The surface that this nanobody covered on its target, a DUF5678 domain-containing protein from the Patescibacteria group, had two parts. One was a helical face rich in charged side chains. The other was an extended stretch near the C-terminus, where hydrophobic residues lay among lysines. All structures described here were generated by computer, and all effects on binding were predicted from them rather than measured.

Target sequence: MAKTKYKEFVDLMIKNNKEIFDQFKTLHDQYGLNPDELQEKFNKEGAKVVRIVREWEDKLCRRSEGSGYGSYSGNLAEKFQSEVRKIFPQIDAVGIIVFSIKKITPK

Starting nanobody sequence: QVQLVESGGGLVQPGGSLRLSCAASGREFKLYYMNWVRQPPGKGLEWVSGISFSGGIKTYADSVEGRFTIIRDNDKKMVYLQMTSLKTEDTAVYYCAKGIQTEDGDELDYEGQGTQVTVSS

This is the structural model for those sequences.
Amino acid sequence: MAKTKYKEFVDLMIKNNKEIFDQFKTLHDQYGLNPDELQEKFNKEGAKVVRIVREWEDKLCRRSEGSGYGSYSGNLAEKFQSEVRKIFPQIDAVGIIVFSIKKITPK
Amino acid sequence: QVQLVESGGGLVQPGGSLRLSCAASGREFKLYYMNWVRQPPGKGLEWVSGISFSGGIKTYADSVEGRFTIIRDNDKKMVYLQMTSLKTEDTAVYYCAKGIQTEDGDELDYEGQGTQVTVSS
């Protein structure tokens, strides 16, 4: 079975952050069943995951600039994110603000 | 670090329409769940609408659902609020806000001056 280079890179990201992604996977699947009750917790734990995903996306894009690795980094970022969504289809829902838990802070 | 500048407000009659714009700067705009909040005269801030960083999920306060539409353009670093069927109770200063997650829960950060919407006959 052949894997894409993006699938392999996502697998490495998960392996290097195994505890965070394992905990998130459990919550992610529970969120799919009860989004209204779990939204605040999903946002809190999901923020950690989103930050890691963006760090690894940036790492991928920097490597392509220095290696002659292929097309422009925007295309790579989109393909990387697509592979992430195959594993975590609910990840785009991280950050939905729920009225009862909102705190609005002026800067 | 993202800076936000609102525009597009004005004076309209009930039933009118406006489109608010939020221009963002900074490389991490696409990381934020973006929101509109508003402050009616003499009242506290209230949340109006939110949009996921991909644009695939849009949420609305009950008071504006069906009348307002939130839109984002990540390439242009823009968020919009298309308002229709405006009512006098929509009169407020409108702010664009980024969603952030803290140890104490979800927060909305805004830093612009806002844009005034006045709905009056």

Residues are numbered sequentially along each chain, not by an antibody scheme. Each design was made from, and compared with, the best one so far, called the working design.

## Design 1: F53H

The binder's Phe53 only grazed target residues Arg54, Ile91, Asp92 and Val94. For binding to the target, F53H was predicted to be neutral, and it was not kept. His53 hydrogen-bonded to the target's Val94 backbone and made a backbone hydrogen bond with its Asp92, but lost contacts at the binder's Trp47 and Leu108 may have offset these gains.

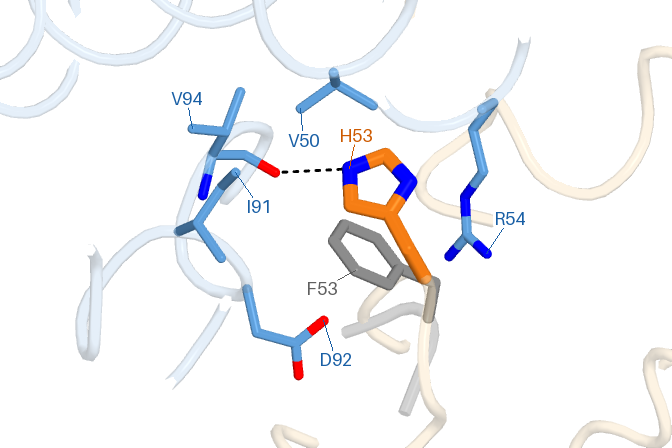
F53H is shown with the old side chain in gray, the new one in orange, and target residues including Asp92 and Val94 in blue. The close-ups each come from a single predicted structure, whose polar contacts are dashed; only those that persist from model to model count as bonds in the text.

## Design 2: K30R, F53R, E103D

The binder's Lys30 and Glu103 formed salt bridges with target Glu57 and Lys44, respectively, while its Phe53 made only glancing contacts. For predicted binding, K30R, F53R and E103D together were beneficial, and this became the working design. Arg30 kept the bridge, Asp103 merely brushed target Lys44, and Arg53 lay against target Val50 and Val94, hydrogen-bonding to the latter's backbone. Arginine's combination of a long stem and a polar tip may have suited that site.

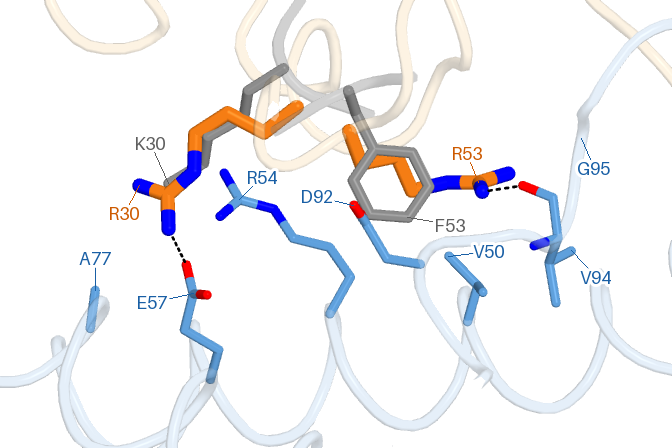
F53R and K30R are shown with target Val50, Arg54, Glu57 and Val94.

## Design 3: R53H, D103E, D106F

Besides Arg53, these mutations replaced the binder's Asp103, near target Lys44, and its Asp106, hydrogen-bonded to target Asn43. The complex bearing R53H, D103E and D106F was predicted to be far looser than that of the working design. The binder could not be placed reliably, so no contacts explained the loss.

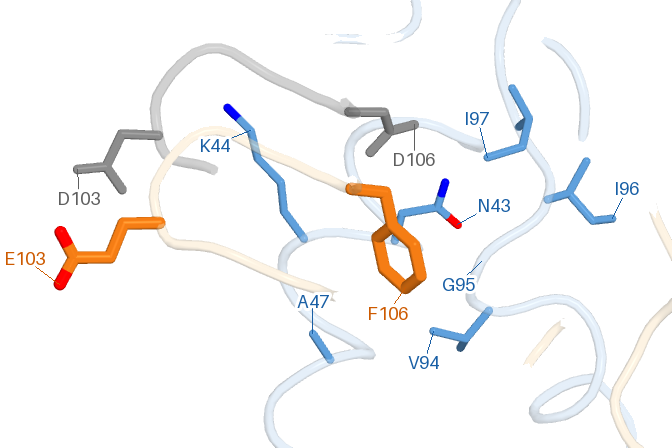
D106F and D103E are shown with target Asn43, Lys44 and Ile97.

## Design 4: R53F

The binder's Arg53 rested on target Val50 and Val94. Introducing R53F alone sharply lowered predicted affinity. Phe53 touched target Val50 and Asp92, but gave up both the packing and the hydrogen bond at target Val94. Since histidine had made that bond without benefit, arginine's advantage probably lay in bonding and packing at once.

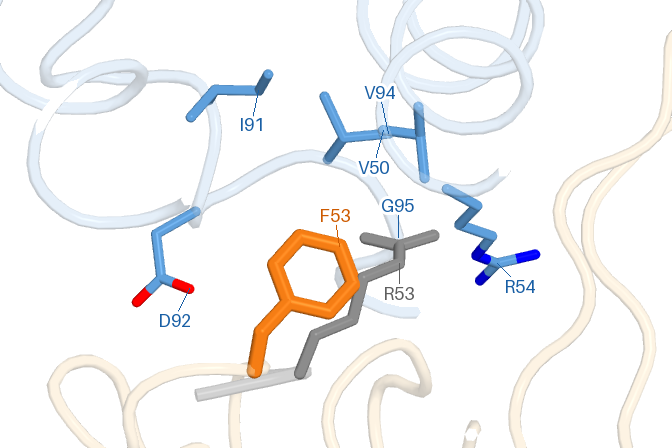
R53F is shown with target Val50, Asp92 and Val94.

## Design 5: Y33S, R53H, Q101V

The binder's Tyr33 covered target Gly95 and Ile96, its Arg53 met target Val50 and Val94, and its Gln101 lay against target Asn43, Lys44 and Ala47. In silico, Y33S, R53H and Q101V greatly lowered affinity. No dependable model of the complex emerged, and no single mutation could be blamed.

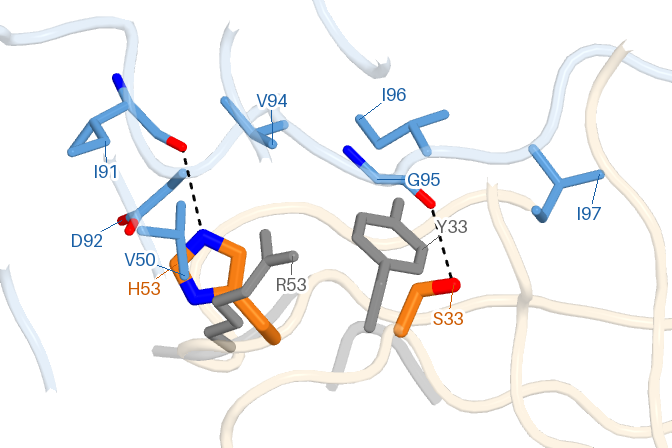
R53H and Y33S are shown with target Val50, Val94, Gly95 and Ile96.

## Design 6: R27W, R53Y, S54Y

The binder's Arg27 made a backbone hydrogen bond with target Arg54, and its Ser54, next to Arg53, hydrogen-bonded to target Asp92. Judged against the working design, R27W, R53Y and S54Y conferred greatly diminished predicted binding. Trp27 found no lasting partner, Tyr53 packed without bonding to target Val94, and Tyr54 lost serine's side-chain bond to target Asp92. Aromatic bulk seemed a poor substitute for these polar contacts.

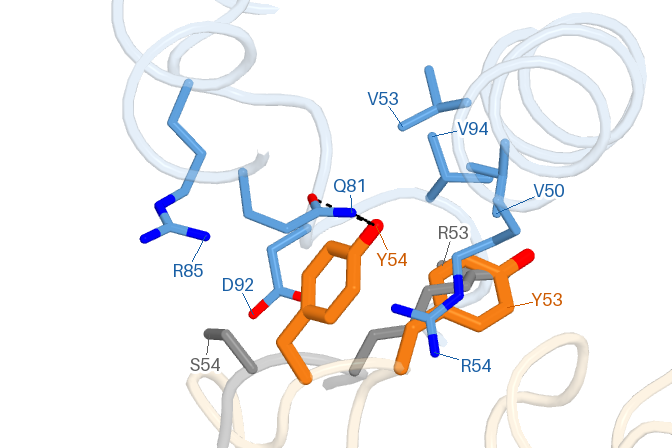
R53Y and S54Y are shown with target Val50, Gln81, Asp92 and Val94.

## Design 7: D104H, E107T, L108S

The binder's Asp104 had no stable contact, and its Glu107 leaned on target Lys103. Its Leu108 packed against target Ile97 and Ile104 and paired backbones with target Lys103 and Thr105. For binding, D104H, E107T and L108S were predicted to be detrimental. His104 remained unengaged, while Thr107 and Ser108 only skimmed target Ile97, suggesting a weakened hold on the extended stretch.

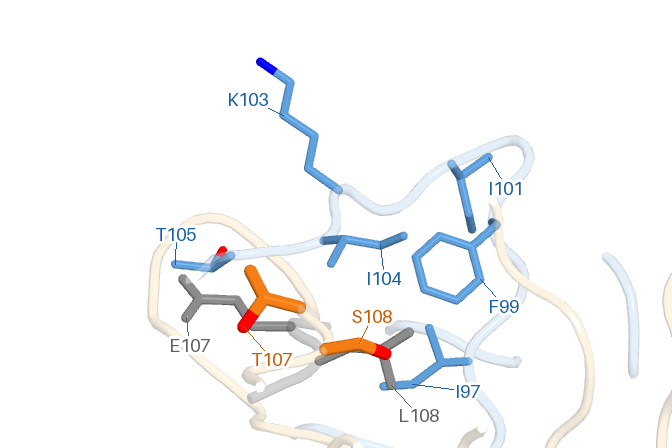
L108S and E107T are shown with target Ile97, Lys103, Ile104 and Thr105.

## Design 8: Y33S

The ring of the binder's Tyr33 lay over target Gly95 and Ile96. For modelled binding, Y33S alone was beneficial, and it joined the working design. Ser33 hydrogen-bonded to the backbone of target Gly95, and the binder's Arg53 gained a bond to that of target Ile91. Glycine leaves its backbone exposed, and a short hydroxyl side chain could probably reach it more readily than tyrosine could.

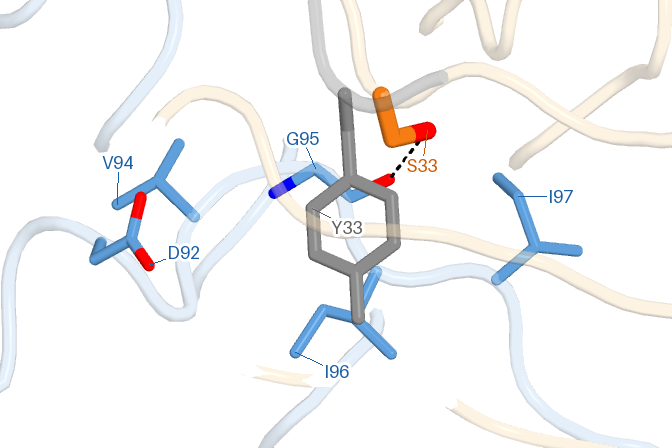
Y33S is shown with target Val94, Gly95 and Ile96.

## Design 9: N35Q, D106N, D109E

The binder's Asn35 and Asp109 made only light contacts. Its Asp106 hydrogen-bonded to target Asn43 and touched target Ile97, though close to the like charge of target Glu40. The complex bearing N35Q, D106N and D109E was predicted to be much looser. The binder shifted, Asn106 moved to target Gly95, Glu109 met target Ile104, and Gln35 stayed peripheral. Losing the bond to target Asn43, along with a salt bridge from binder Glu28 to target Arg51, may have outweighed any relief of repulsion.

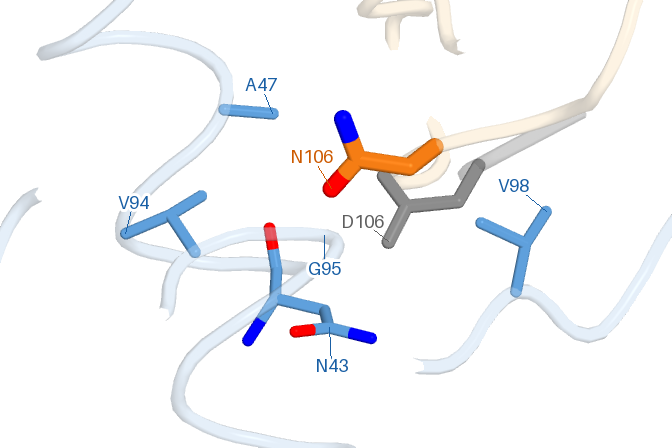
D106N is shown with target Asn43 and Gly95, with the old binder laid onto the new pose.

## Design 10: R53F

With Ser33 in place, the binder's Arg53 touched target Val50 and bonded to the backbones of target Ile91 and Val94. Introducing R53F into this background lowered computed affinity. Phe53 packed against target Val50, Ile91 and Asp92, but its ring could not donate those hydrogen bonds, which probably contributed to the loss.

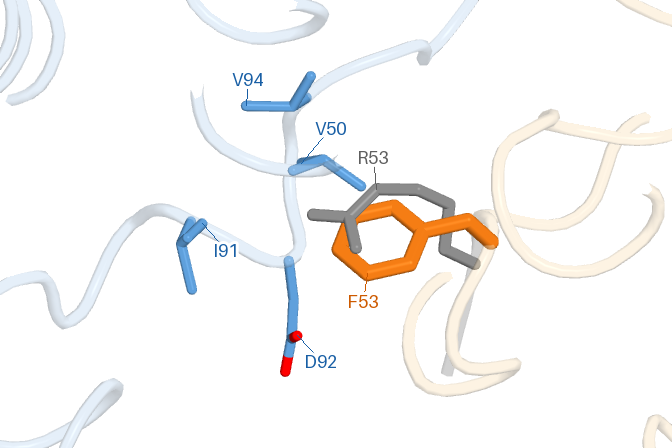
R53F is shown with target Val50, Ile91, Asp92 and Val94.

## Design 11: R53K, D106I, Y110F

The binder's Arg53 bonded to the target backbone, its Asp106 bonded to target Asn43, and its Tyr110 ran along target Ile104 to Lys107. In silico, R53K, D106I and Y110F lowered affinity steeply. Lys53 still bonded to target Val94, but Ile106 left target Asn43 and Phe110 lost target Thr105. These missing polar contacts were a plausible cause, though their shares could not be separated.

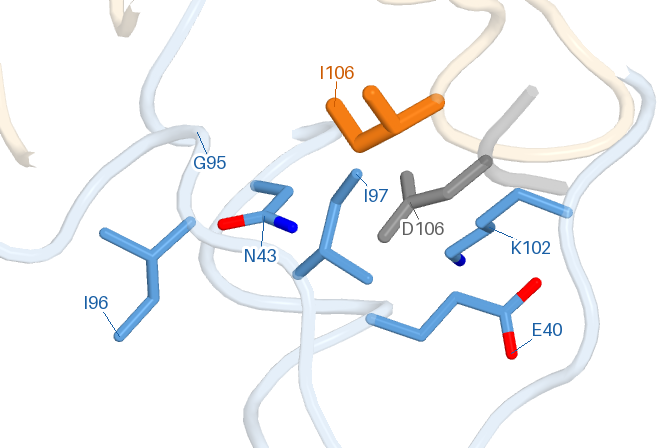
D106I is shown with target Glu40, Asn43, Gly95 and Ile97.

## Design 12: S54G, G56R, Q101V

The binder's Ser54 hydrogen-bonded to target Asp92, which binder Gly56 scarcely reached, and binder Gln101 touched target Asn43. Judged against the working design, S54G, G56R and Q101V conferred diminished predicted binding. Val101 kept its contact, but Gly54 retained only a backbone bond, and Arg56 lay against target Arg85 without forming any salt bridge. The lost hydroxyl and the adjacent positive charges may both have been costly.

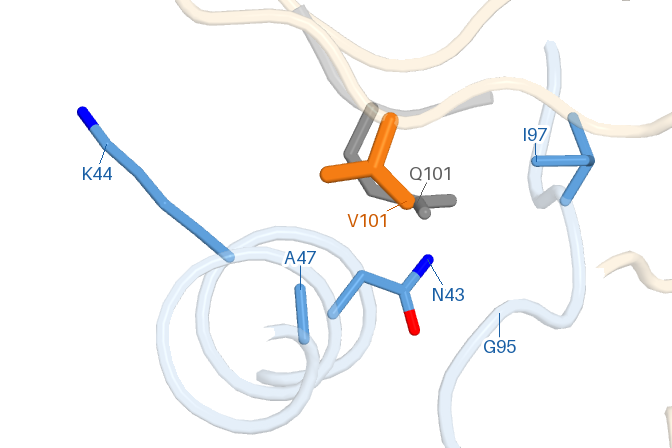
Q101V is shown with target Asn43, Lys44 and Ala47.

## Design 13: L31V, R53F, G56R

The binder's Leu31 packed against target Val50, Arg51 and Arg54, its Arg53 bonded to the target backbone, and its Gly56 grazed target Asp92. For binding, L31V, R53F and G56R were predicted to be beneficial, and all were carried forward.

Val31 kept leucine's partners, Phe53 packed against target Val50, Arg54, Ile91 and Asp92, and Arg56 formed a salt bridge with target Asp92. The binder's Arg30 also gained a bridge to target Asp58. Because R53F alone had twice been unfavorable, the gain presumably depended on one or both accompanying mutations.

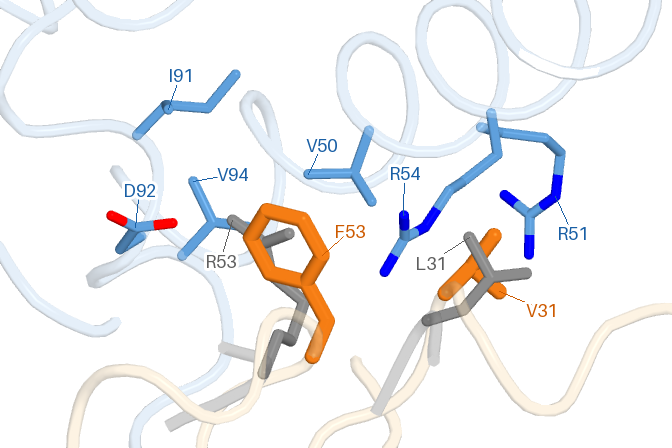
R53F and L31V are shown with target Val50, Arg51, Arg54 and Asp92.

## Design 14: L108Y

The binder's Leu108 now sat against target Phe99 and Ile104. For predicted binding, L108Y was inconsequential, and leucine stayed. Tyr108 instead touched target Ile97, Ser100 and Ile101 and bonded to the backbone of the first, apparently trading one set of contacts for another of similar worth.

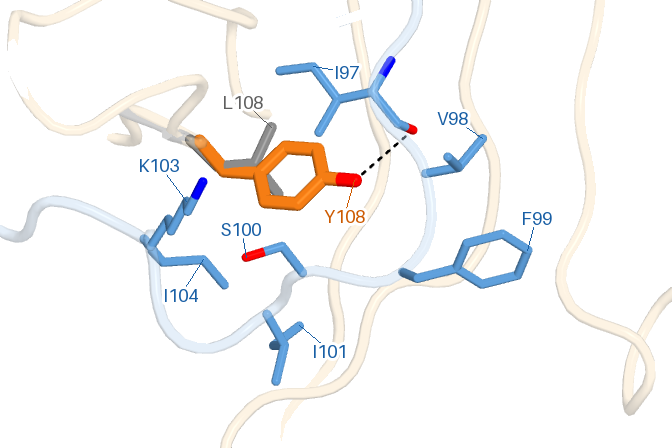
L108Y is shown with target Ile97, Phe99, Ile101 and Ile104.

## Design 15: V31Y

The binder's Val31 nestled against target Val50, Arg51 and Arg54. The complex bearing V31Y was expected to be looser than that of the working design. Tyr31 kept both arginine contacts but lost target Val50, suggesting that the ring fitted this helical site less well than an aliphatic side chain.

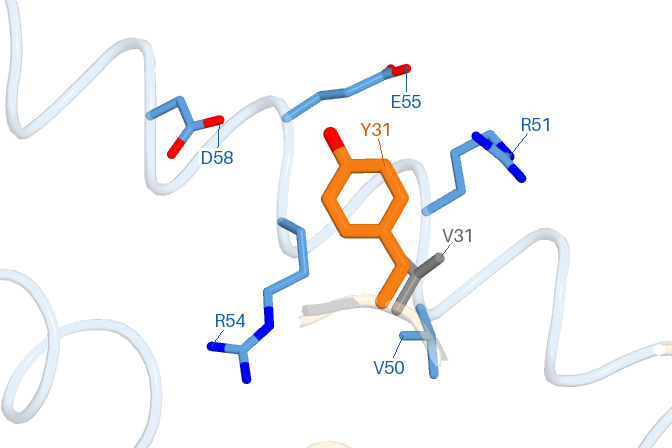
V31Y is shown with target Val50, Arg51 and Arg54.

## Design 16: R30E, Q101L, T102Q

The binder's Arg30 bridged target Glu57 and Asp58, its Gln101 touched target Asn43 and Lys44, and its Thr102 brushed that same lysine. Introducing R30E, Q101L and T102Q severely lowered predicted affinity. The binder's placement was too uncertain for contacts to be read, although a glutamate facing two acidic residues could well have been repelled.

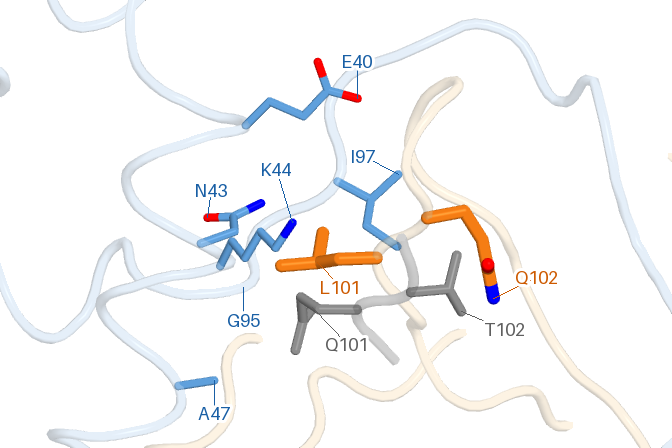
Q101L and T102Q are shown with target Glu40, Asn43 and Lys44.

## Design 17: V31R, F53I, Q101T

The binder's Val31 and Phe53 shared target Val50 and Arg54, while its Gln101 met target Asn43 and Lys44. In silico, V31R, F53I and Q101T greatly reduced affinity. Arg31 formed salt bridges with target Glu57 and Asp58, but Ile53 only grazed target Asp92, and Thr101 lost target Lys44. The new bridges apparently could not repay the packing lost around target Val50.

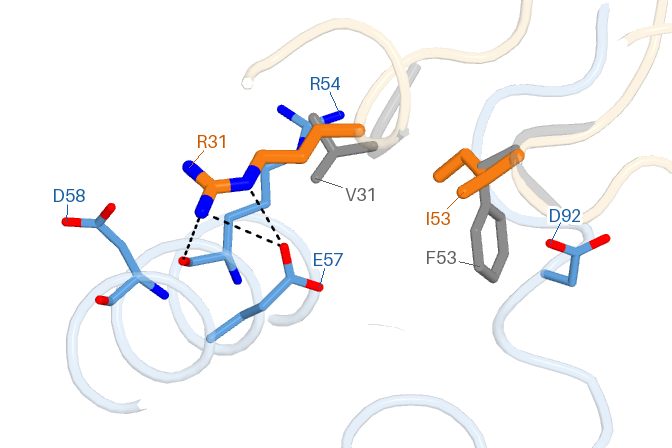
V31R and F53I are shown with target Arg54, Glu57, Asp58 and Asp92, with the old binder laid onto the new pose.

## What the target favored

Design 13 ranked highest, with a confidently modelled interface and far better predicted binding than the starting nanobody. It differed from the start by K30R, L31V, Y33S, G56R and E103D.

Final nanobody sequence: QVQLVESGGGLVQPGGSLRLSCAASGREFRVYSMNWVRQPPGKGLEWVSGISFSGRIKTYADSVEGRFTIIRDNDKKMVYLQMTSLKTEDTAVYYCAKGIQTDDGDELDYEGQGTQVTVSS

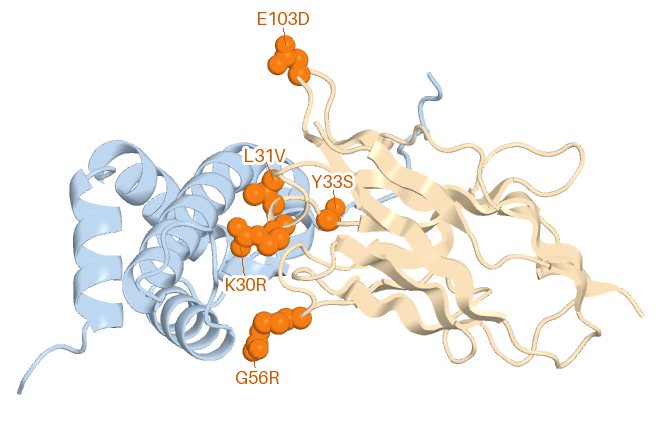
The whole final complex is shown with the target in pale blue, the binder in pale orange, and the side chains that differ from the start as orange spheres.

On the helical face, the predictions favored a positive side chain at binder position 30, opposite target Glu57 and Asp58, and an aliphatic one at position 31, against target Val50. Binder position 53 depended on context: arginine beat phenylalanine in single substitutions, yet phenylalanine served in the best design alongside Val31 and Arg56. There, target Asp92 was held by the binder's Ser54 hydroxyl and Arg56 charge, and target Asn43 by the binder's Gln101 and Asp106.

Along the extended stretch, the predictions favored a small hydrogen-bonding residue at binder position 33, facing target Gly95, the only gain made by a single mutation. The binder's large Trp47, Leu108 and Tyr110 covered target Phe99, Ile104 and Pro106, with tyrosine tolerated in place of the leucine.

The predictions argued against tyrosine at binder positions 31 and 33. They also disfavored designs that made binder position 30 acidic, shrank position 108, or replaced Ser54, Gln101 or Asp106, although those changes were only ever tested together with other mutations.